Tuning a Minibinder Against a Flavobacterium Response Regulator

The target is a response regulator from Flavobacterium, possibly just one domain of it: MKSSKKIYYLVDSLDDFSFLKGIGEDIGYQVIIFLDGKFMLRTLELQEEKPEIIILDIHMPIFNGEEIVEIIRKKESLKHIPIIMISSAYPKKLINEFNKLGVKHLFKRNNLKDFKGTLEKVLEESMKMDEVECN

The starting binder is a three-helix miniprotein: HISEKEFEELLEEFKKYLERIFKRFKEKSPLSEEQLKELRKIFKARYEQFKKILKKSGDPEEAKAFLEYLN

Backbone model:
């Protein structure tokens, strides 16, 4: 397993990003920070090597998190990548849309204590699936 | 096929895009010196990544559409 140990992390604020970047690096992943959703999406489309997980911070006024997830889920080469959401709040409508789009992990920004464990578990499960499916 | 001149023009347009993103972050809240250093590191990495995308693409219309999409 080489060169595919990447996490894409989309942020619109620098407040917590060093902490979350550090968590990914501590478990052996390269954390690629994106400051704009459109650039991240284009990078996902054009790069042959895909990240093992995408983390979205949904404060984006130009591009909301639901729209980003919809675009990812439409593309065959991208639709299976695990997504973790981080936000200050989740209106019920937004939670329902993320669930429909197969986003299982929604974190509130003020409660990230289980984030590292969840990240490790999701990445561990993704690696096992790749080993079984991929020859 | 992207010419040398087109490549440089696209890089300059991407720099302008990064400047707009920087301004947006700066306007949202005061940035500490540490946060500014981190932001510059991220911009440098994204600029190098964009350069790689341009070299791999080789299609100036795809690159222009990319920049237009970012706008």
């Amino acid at each position: 397993m080489k060169s595919s140990k990447k996490i894409y992390y989309l942020v619109d604020s620098l407040d917590d990003f060093s902490f979350l970047k550090g968590i990914g690096e501590d478990i052996g992943y390269q954390v690629i920070i994106f400051l704009d959703g459109k650039f991240m999406l284009r990078t996902l489309e054009l790069q042959e090597e895909k990240p093992e997980i995408i983390i979205l911070d949904i404060h984006m006024p130009i591009f909301n998190g639901e729209e980003i997830v919809e675009i990812i889920r439409k593309k065959e080469s991208l639709k299976h990548i695990p997504i973790i959401m981080i936000s200050s709040a989740y209106p019920k409508k937004l939670i329902n849309e993320f669930n429909k789009l197969g986003v299982k992990h929604l974190f509130k920004r003020n409660n990230l204590k289980d984030f590292k464990g969840t990240l490790e578990k999701v990445l561990e499960e993704s690696m096992k699936m790749d080993e079984v499916e991929c020859n | 096929h992207i010419s040398e001149k087109e490549f440089e023009e696209l890089l300059e347009e991407f720099k302008k895009y990064l400047e707009r993103i920087f301004k947006r972050f700066k306007e949202k809240s005061p940035l500490s010196e540490e946060q500014l250093k981190e932001l510059r590191k991220i911009f440098k990495a994204r600029y190098e990544q964009f350069k790689k995308i341009l070299k791999k693409s080789g299609d100036p219309e795809e690159a222009k559409a990319f920049l237009e999409y970012l706008n």

The site on the target includes a loop around L14, the nearby F17, a strand running through I33 into L35 and D36, and a helix bearing K38, F39, R42, T43 and L46. All structures and outcomes here come from computation and remain untested by experiment. Each design is made from the running best and compared with it.

The binder's I42, in helix 2, rests against target F17, I33 and L35, while its Y69, in helix 3, lies along target K38. Does I42A/Y69F weaken the predicted hold? Yes, greatly, and no reliable binding arrangement emerges. Alanine probably leaves a hollow in a hydrophobic patch, though the lost tyrosine hydroxyl may also matter.

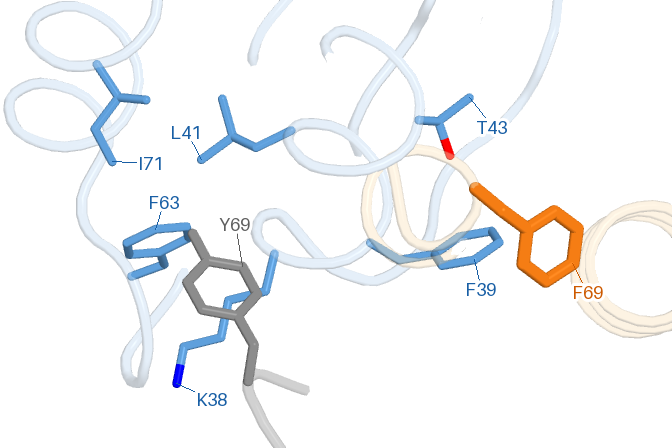
Y69F laid onto the earlier pose near target K38 and F39, with the old side chain gray, the new one orange and target residues blue. The close-ups each come from a single predicted structure, whose polar contacts are dashed; the text goes by what most predictions agree on, which may be fewer bonds.

Binder Q35, in helix 2, touches target L14, and binder F66, in helix 3, sits against target F39, R42 and L46. Is Q35F/F66Q deleterious to modelled binding? It is, severely, leaving the binder's placement uncertain. Glutamine seems a poor substitute for a ring on that largely oily surface, but either swap could be responsible.

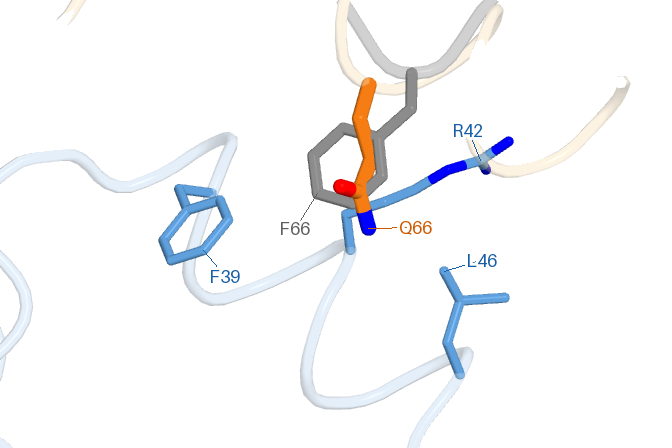
F66Q laid onto the earlier pose, with target F39, R42 and L46.

Binder Y17, in helix 1, leans on target D36 and hydrogen-bonds to it, whereas binder F50, in helix 2, has no lasting target contact. What does Y17I/F50V do to predicted binding strength? It falls sharply, with no trustworthy complex. Isoleucine cannot supply the hydrogen bond, and the smaller valine might loosen the binder's own core.

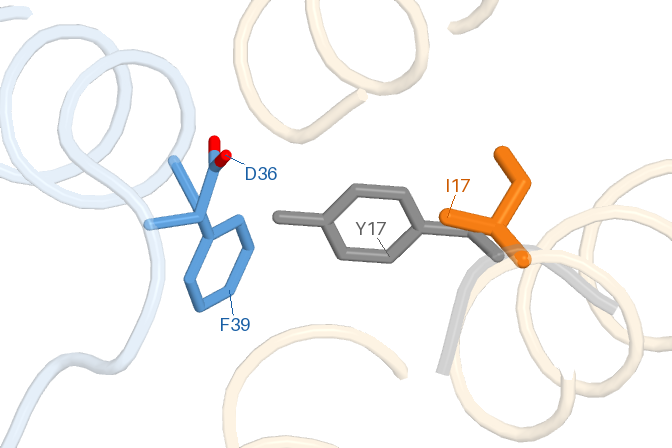
Y17I laid onto the earlier pose, with target D36 and F39.

Again take binder F50, with no regular target partner, and binder F66, against target F39, R42 and L46. Does F50Y/F66Q reduce the expected grip? Yes, by a wide margin, and the binder finds no dependable position. F66Q has now fared badly with different partners, which casts suspicion on it without isolating it.

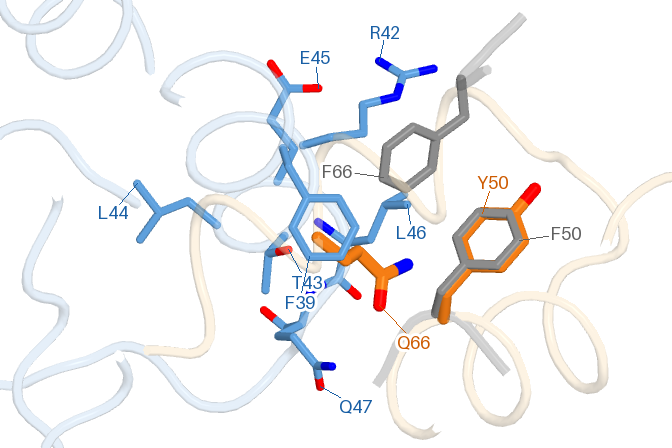
F66Q/F50Y laid onto the earlier pose, with target F39, R42, T43 and L46.

Binder K28, in helix 1, hydrogen-bonds to the backbone of target D12, and binder Q49, in helix 2, grazes target I32, F34, F39, T43 and Q47. Is K28I/Q49R harmful to computed binding? Very much so, and the complex cannot be modelled with confidence. Isoleucine gives up the hydrogen bond, while arginine may bring an unwelcome charge to a mostly nonpolar spot.

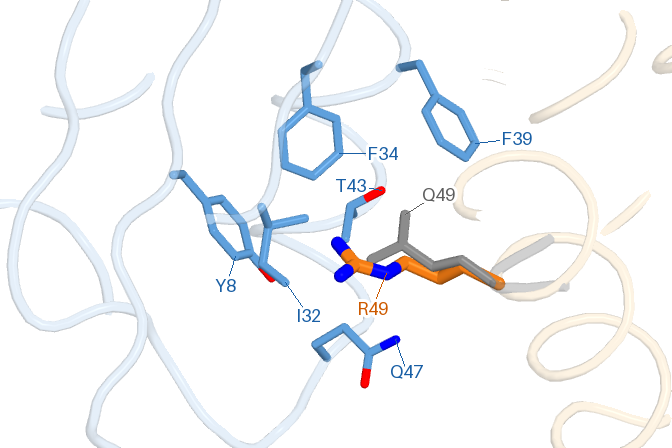
Q49R laid onto the earlier pose, with target I32, F34, F39 and T43.

Binder F25, in helix 1, covers target D12, S13, L14 and L35. Binder R46, in helix 2, hydrogen-bonds to the backbone of target I33 and touches target F34 and F39. How does F25Y/R46N affect predicted binding strength? It increases, and this design becomes the running best. Tyrosine keeps the ring's contacts, and asparagine keeps the hydrogen bond and the touch on target F39. Binder L31 now reaches target L14, binder Q35 hydrogen-bonds to target D15, and binder Q49 settles against target T43. The shorter asparagine may let the surfaces fit more closely, though the swaps' contributions cannot be separated.

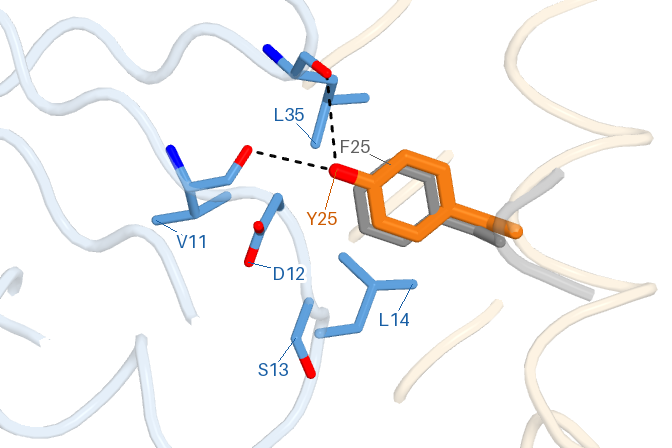
F25Y, with target V11, D12, S13, L14 and L35.

Binder I42 still meets target F17, I33 and L35, and binder Q49 lies against target T43. Does I42L/Q49T loosen the modelled hold? Yes, it does. Leucine keeps the same partners, and threonine turns to target F39, which binder F50 now also touches. However, binder F43 loses target L35 and binder I53 loses target Q47. Subtle changes in side-chain shape may disturb how helix 2 sits.

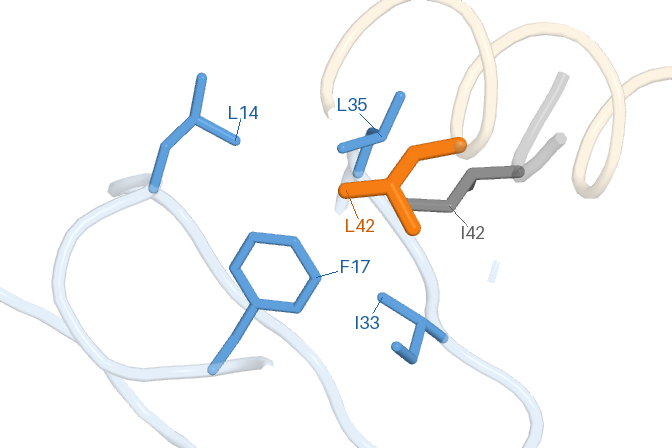
I42L, with target L14, F17, I33 and L35.

Besides I42 in its hydrophobic patch, the binder has N46 bonded to the backbone of target I33 and touching target F39. Is I42M/N46D deleterious to predicted binding? Yes, strongly, and no convincing arrangement appears. Aspartate normally cannot donate a hydrogen bond as asparagine and arginine can, and its charge would be costly to bury. The flexible methionine may add to the damage.

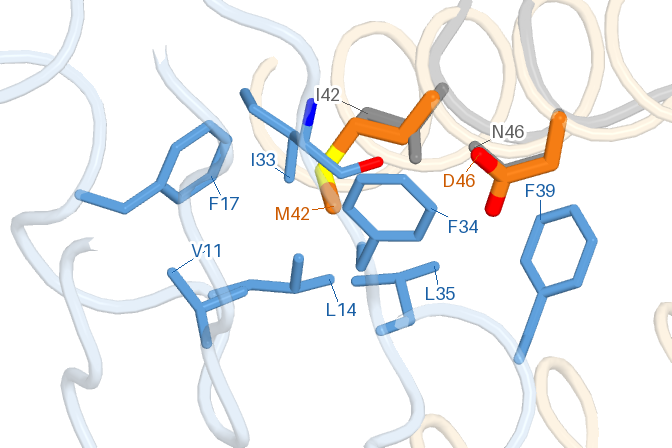
I42M/N46D laid onto the earlier pose, with target F17, I33, L35 and F39.

Binder Q49 rests on target T43, while binder A65, in helix 3, makes no consistent contact. What impact does Q49I/A65S have on expected binding strength? It rises, giving a new running best. Isoleucine lies against both target F39 and T43, and serine just brushes target R42, although binder I53 loses target T43 and Q47. A nonpolar side chain plausibly suits target F39 better than the polar ones tried at position 49, but serine may share the credit.

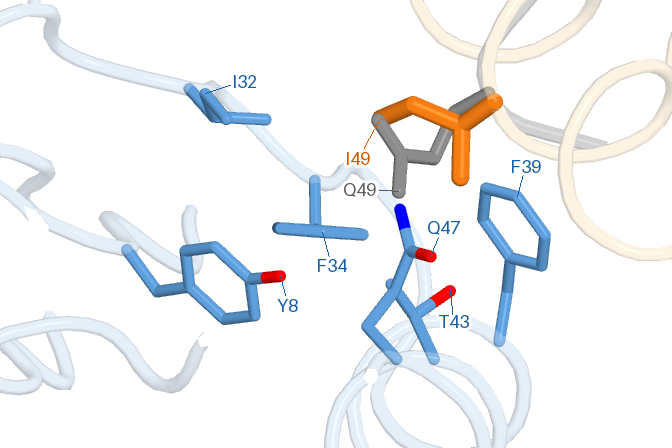
Q49I, with target F34, F39, T43 and Q47.

In the running best, binder Y25 covers target D12, S13, L14 and L35 and also hydrogen-bonds to the backbone of target V11. Binder Y69 touches target K38 and R42. Does Y25S/Y69F weaken the computed hold? Yes, drastically. Serine makes no lasting contact, whereas phenylalanine keeps both partners. The missing ring at position 25 is therefore the likelier cause, since a hydroxyl on so short a side chain cannot span the gap.

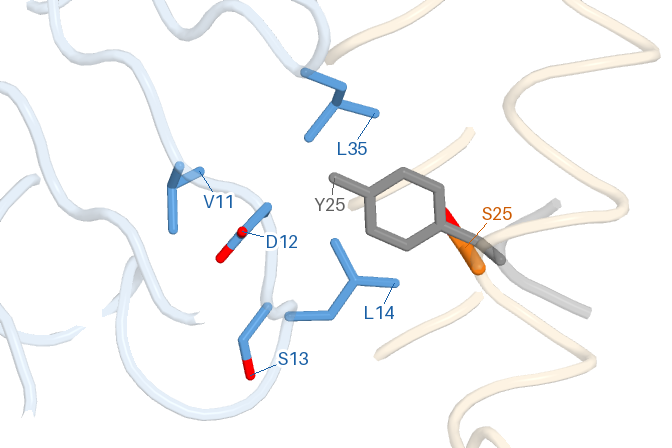
Y25S, with target V11, D12, S13, L14 and L35.

Binder E38, in helix 2, lies against target F17, and binder F50 only skims target F39. Is E38D/F50L bad for predicted binding? Yes, it is deleterious. Aspartate still touches target F17 and leucine meets target F39, but the whole binder shifts. Its E9 gains a salt bridge with target R42, and its Y17 trades the hydrogen bond to target D36 for one to the backbone of target L35. Binder Y25 loses its bond to target V11. The smaller side chains may reseat the helices in a less favorable position.

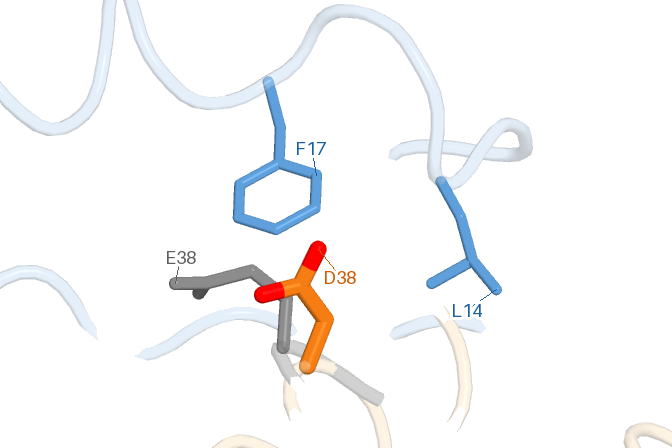
E38D, with target L14 and F17.

Binder L39, in helix 2, touches target L14, and binder Y69 lies along target K38 and R42. What happens to modelled binding strength with L39H/Y69I? It drops steeply. Histidine still meets target L14. Isoleucine keeps target K38, adding a hydrogen bond through its own backbone, but loses target R42. Meanwhile, binder Y25, K28 and Q35 lose their links to target S13, D12 and L14, respectively. The more polar histidine may unsettle the fit around that loop, though the lost ring could also contribute.

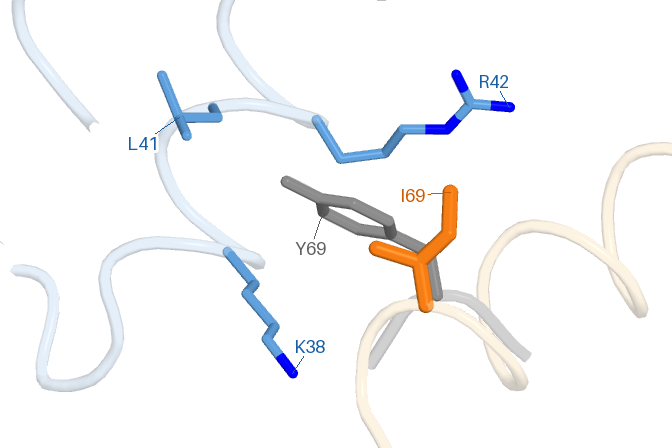
Y69I, with target K38, L41 and R42.

Binder F43, in helix 2, contacts target L35, and binder L70, in helix 3, contacts target K38 and F39. Does F43Y/L70H reduce the predicted grip? Yes, substantially. Tyrosine no longer stays in touch with the target. Histidine keeps leucine's partners, but binder F66 loses target L46 and binder Y69 loses target R42. Both swaps add polarity where hydrophobic packing seems to be preferred.

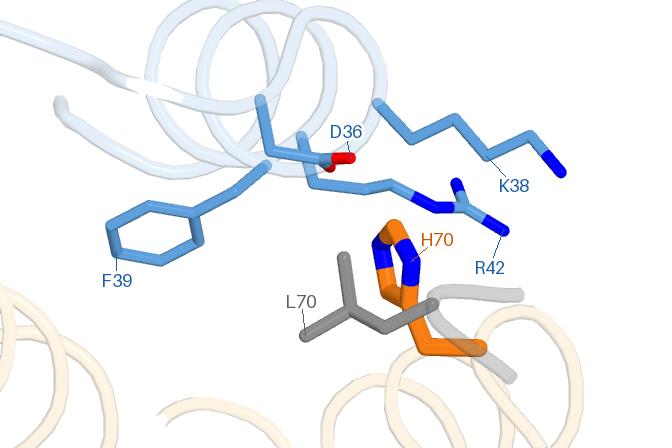
L70H, with target D36, K38, F39 and R42.

Binder Y17 hydrogen-bonds to target D36, while binder N46 bonds to the backbone of target I33 and touches target F39. Is Y17K/N46V detrimental to expected binding? It is, heavily, with no credible placement for the binder. Lysine could in principle pair with aspartate but lacks tyrosine's rigid ring, and valine's side chain cannot hydrogen-bond. Either loss might explain the result.

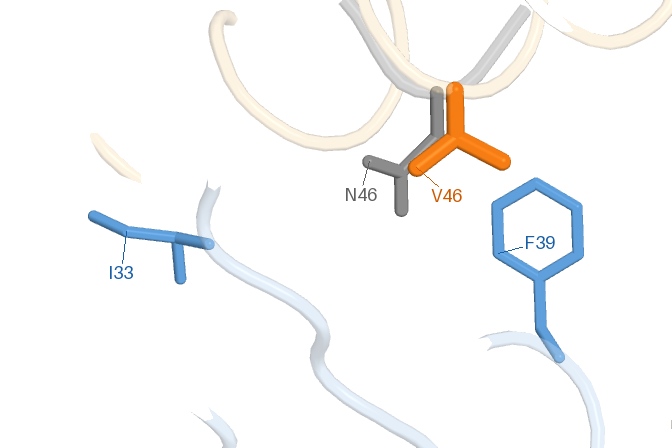
N46V laid onto the earlier pose, with target I33 and F39.

Binder A63 and K64, both in helix 3, have no regular contact with the target. How does A63G/K64R change computed binding strength? It increases, and both swaps join the running best. Neither new residue engages the target, but binder I53 regains target T43 and Q47. A small adjustment between the helices is conceivable, but the contacts do not explain how these swaps help.

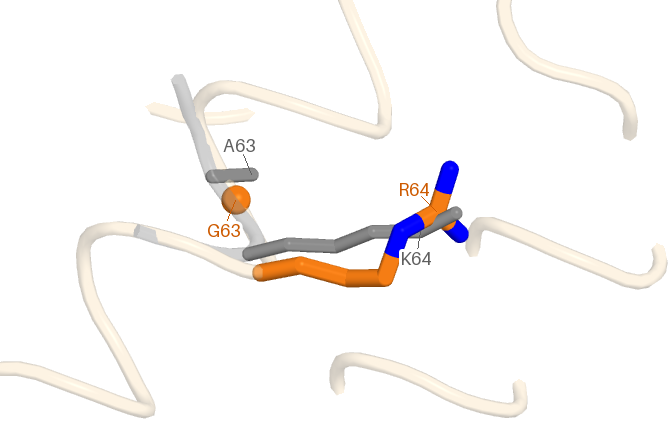
A63G/K64R, with no target residue close enough to be drawn.

Binder E48, in helix 2, has no persistent target partner, and binder E62, in helix 3, lightly brushes target L46. Does E48Q/E62L weaken the predicted hold? No, it is about the same, so the running best stands. Glutamine stays clear of the target, leucine nestles against target L46, and binder S65 hydrogen-bonds to target R42. These additions at the rim apparently bring little net benefit.

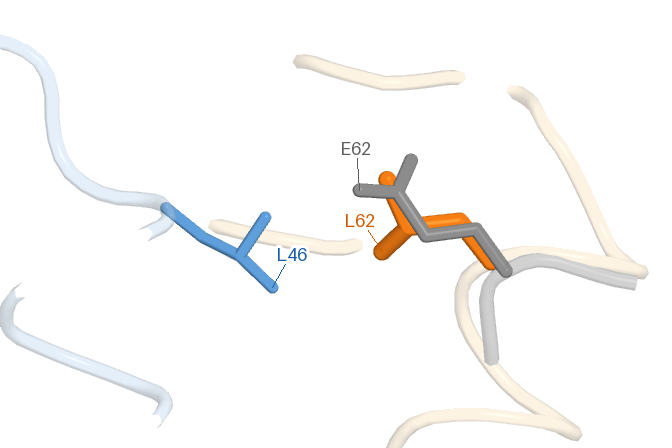
E62L, with target L46.

The best design overall carries F25Y/R46N/Q49I/A63G/K64R/A65S. It is predicted to bind far better than the starting binder, with a confidently modelled interface.

Its sequence is: HISEKEFEELLEEFKKYLERIFKRYKEKSPLSEEQLKELRKIFKANYEIFKKILKKSGDPEEGRSFLEYLN

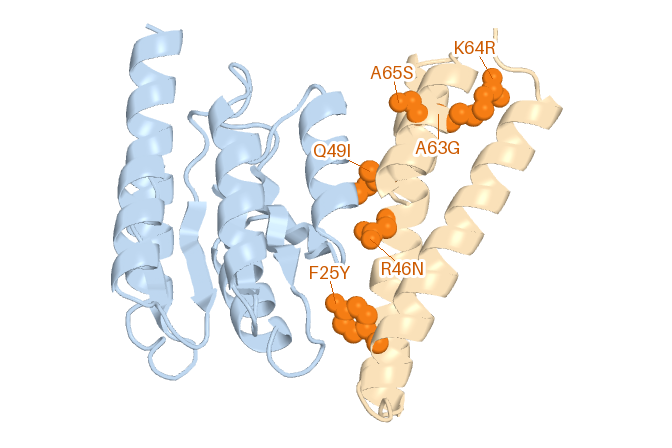
The whole final complex, with the target pale blue, the binder pale orange and the side chains that differ from the start as orange spheres.

The predictions favor a binder that covers this target's hydrophobic patches snugly. Around target L14, F17, I33 and L35, that means an aromatic ring at binder position 25, with tyrosine in the best design, supported by binder I21, L39, I42 and F43. Around target F39 and its helix, it means binder F14, I49, I53, F66, Y69 and L70.

They also favor well-placed polar anchors. Binder Y17 and R24 pair with target D36, binder K28 and N46 bond to the target's backbone at D12 and I33, and binder Q35 and K56 reach target D15 and E48.

Because every swap came with a partner, the cautions are tentative. The predictions argue against shrinking or reshaping binder I42, removing the rings at binder positions 17, 25 and 66, adding polarity at 39, 43 and 70, or leaving position 46 without a side-chain hydrogen-bond donor.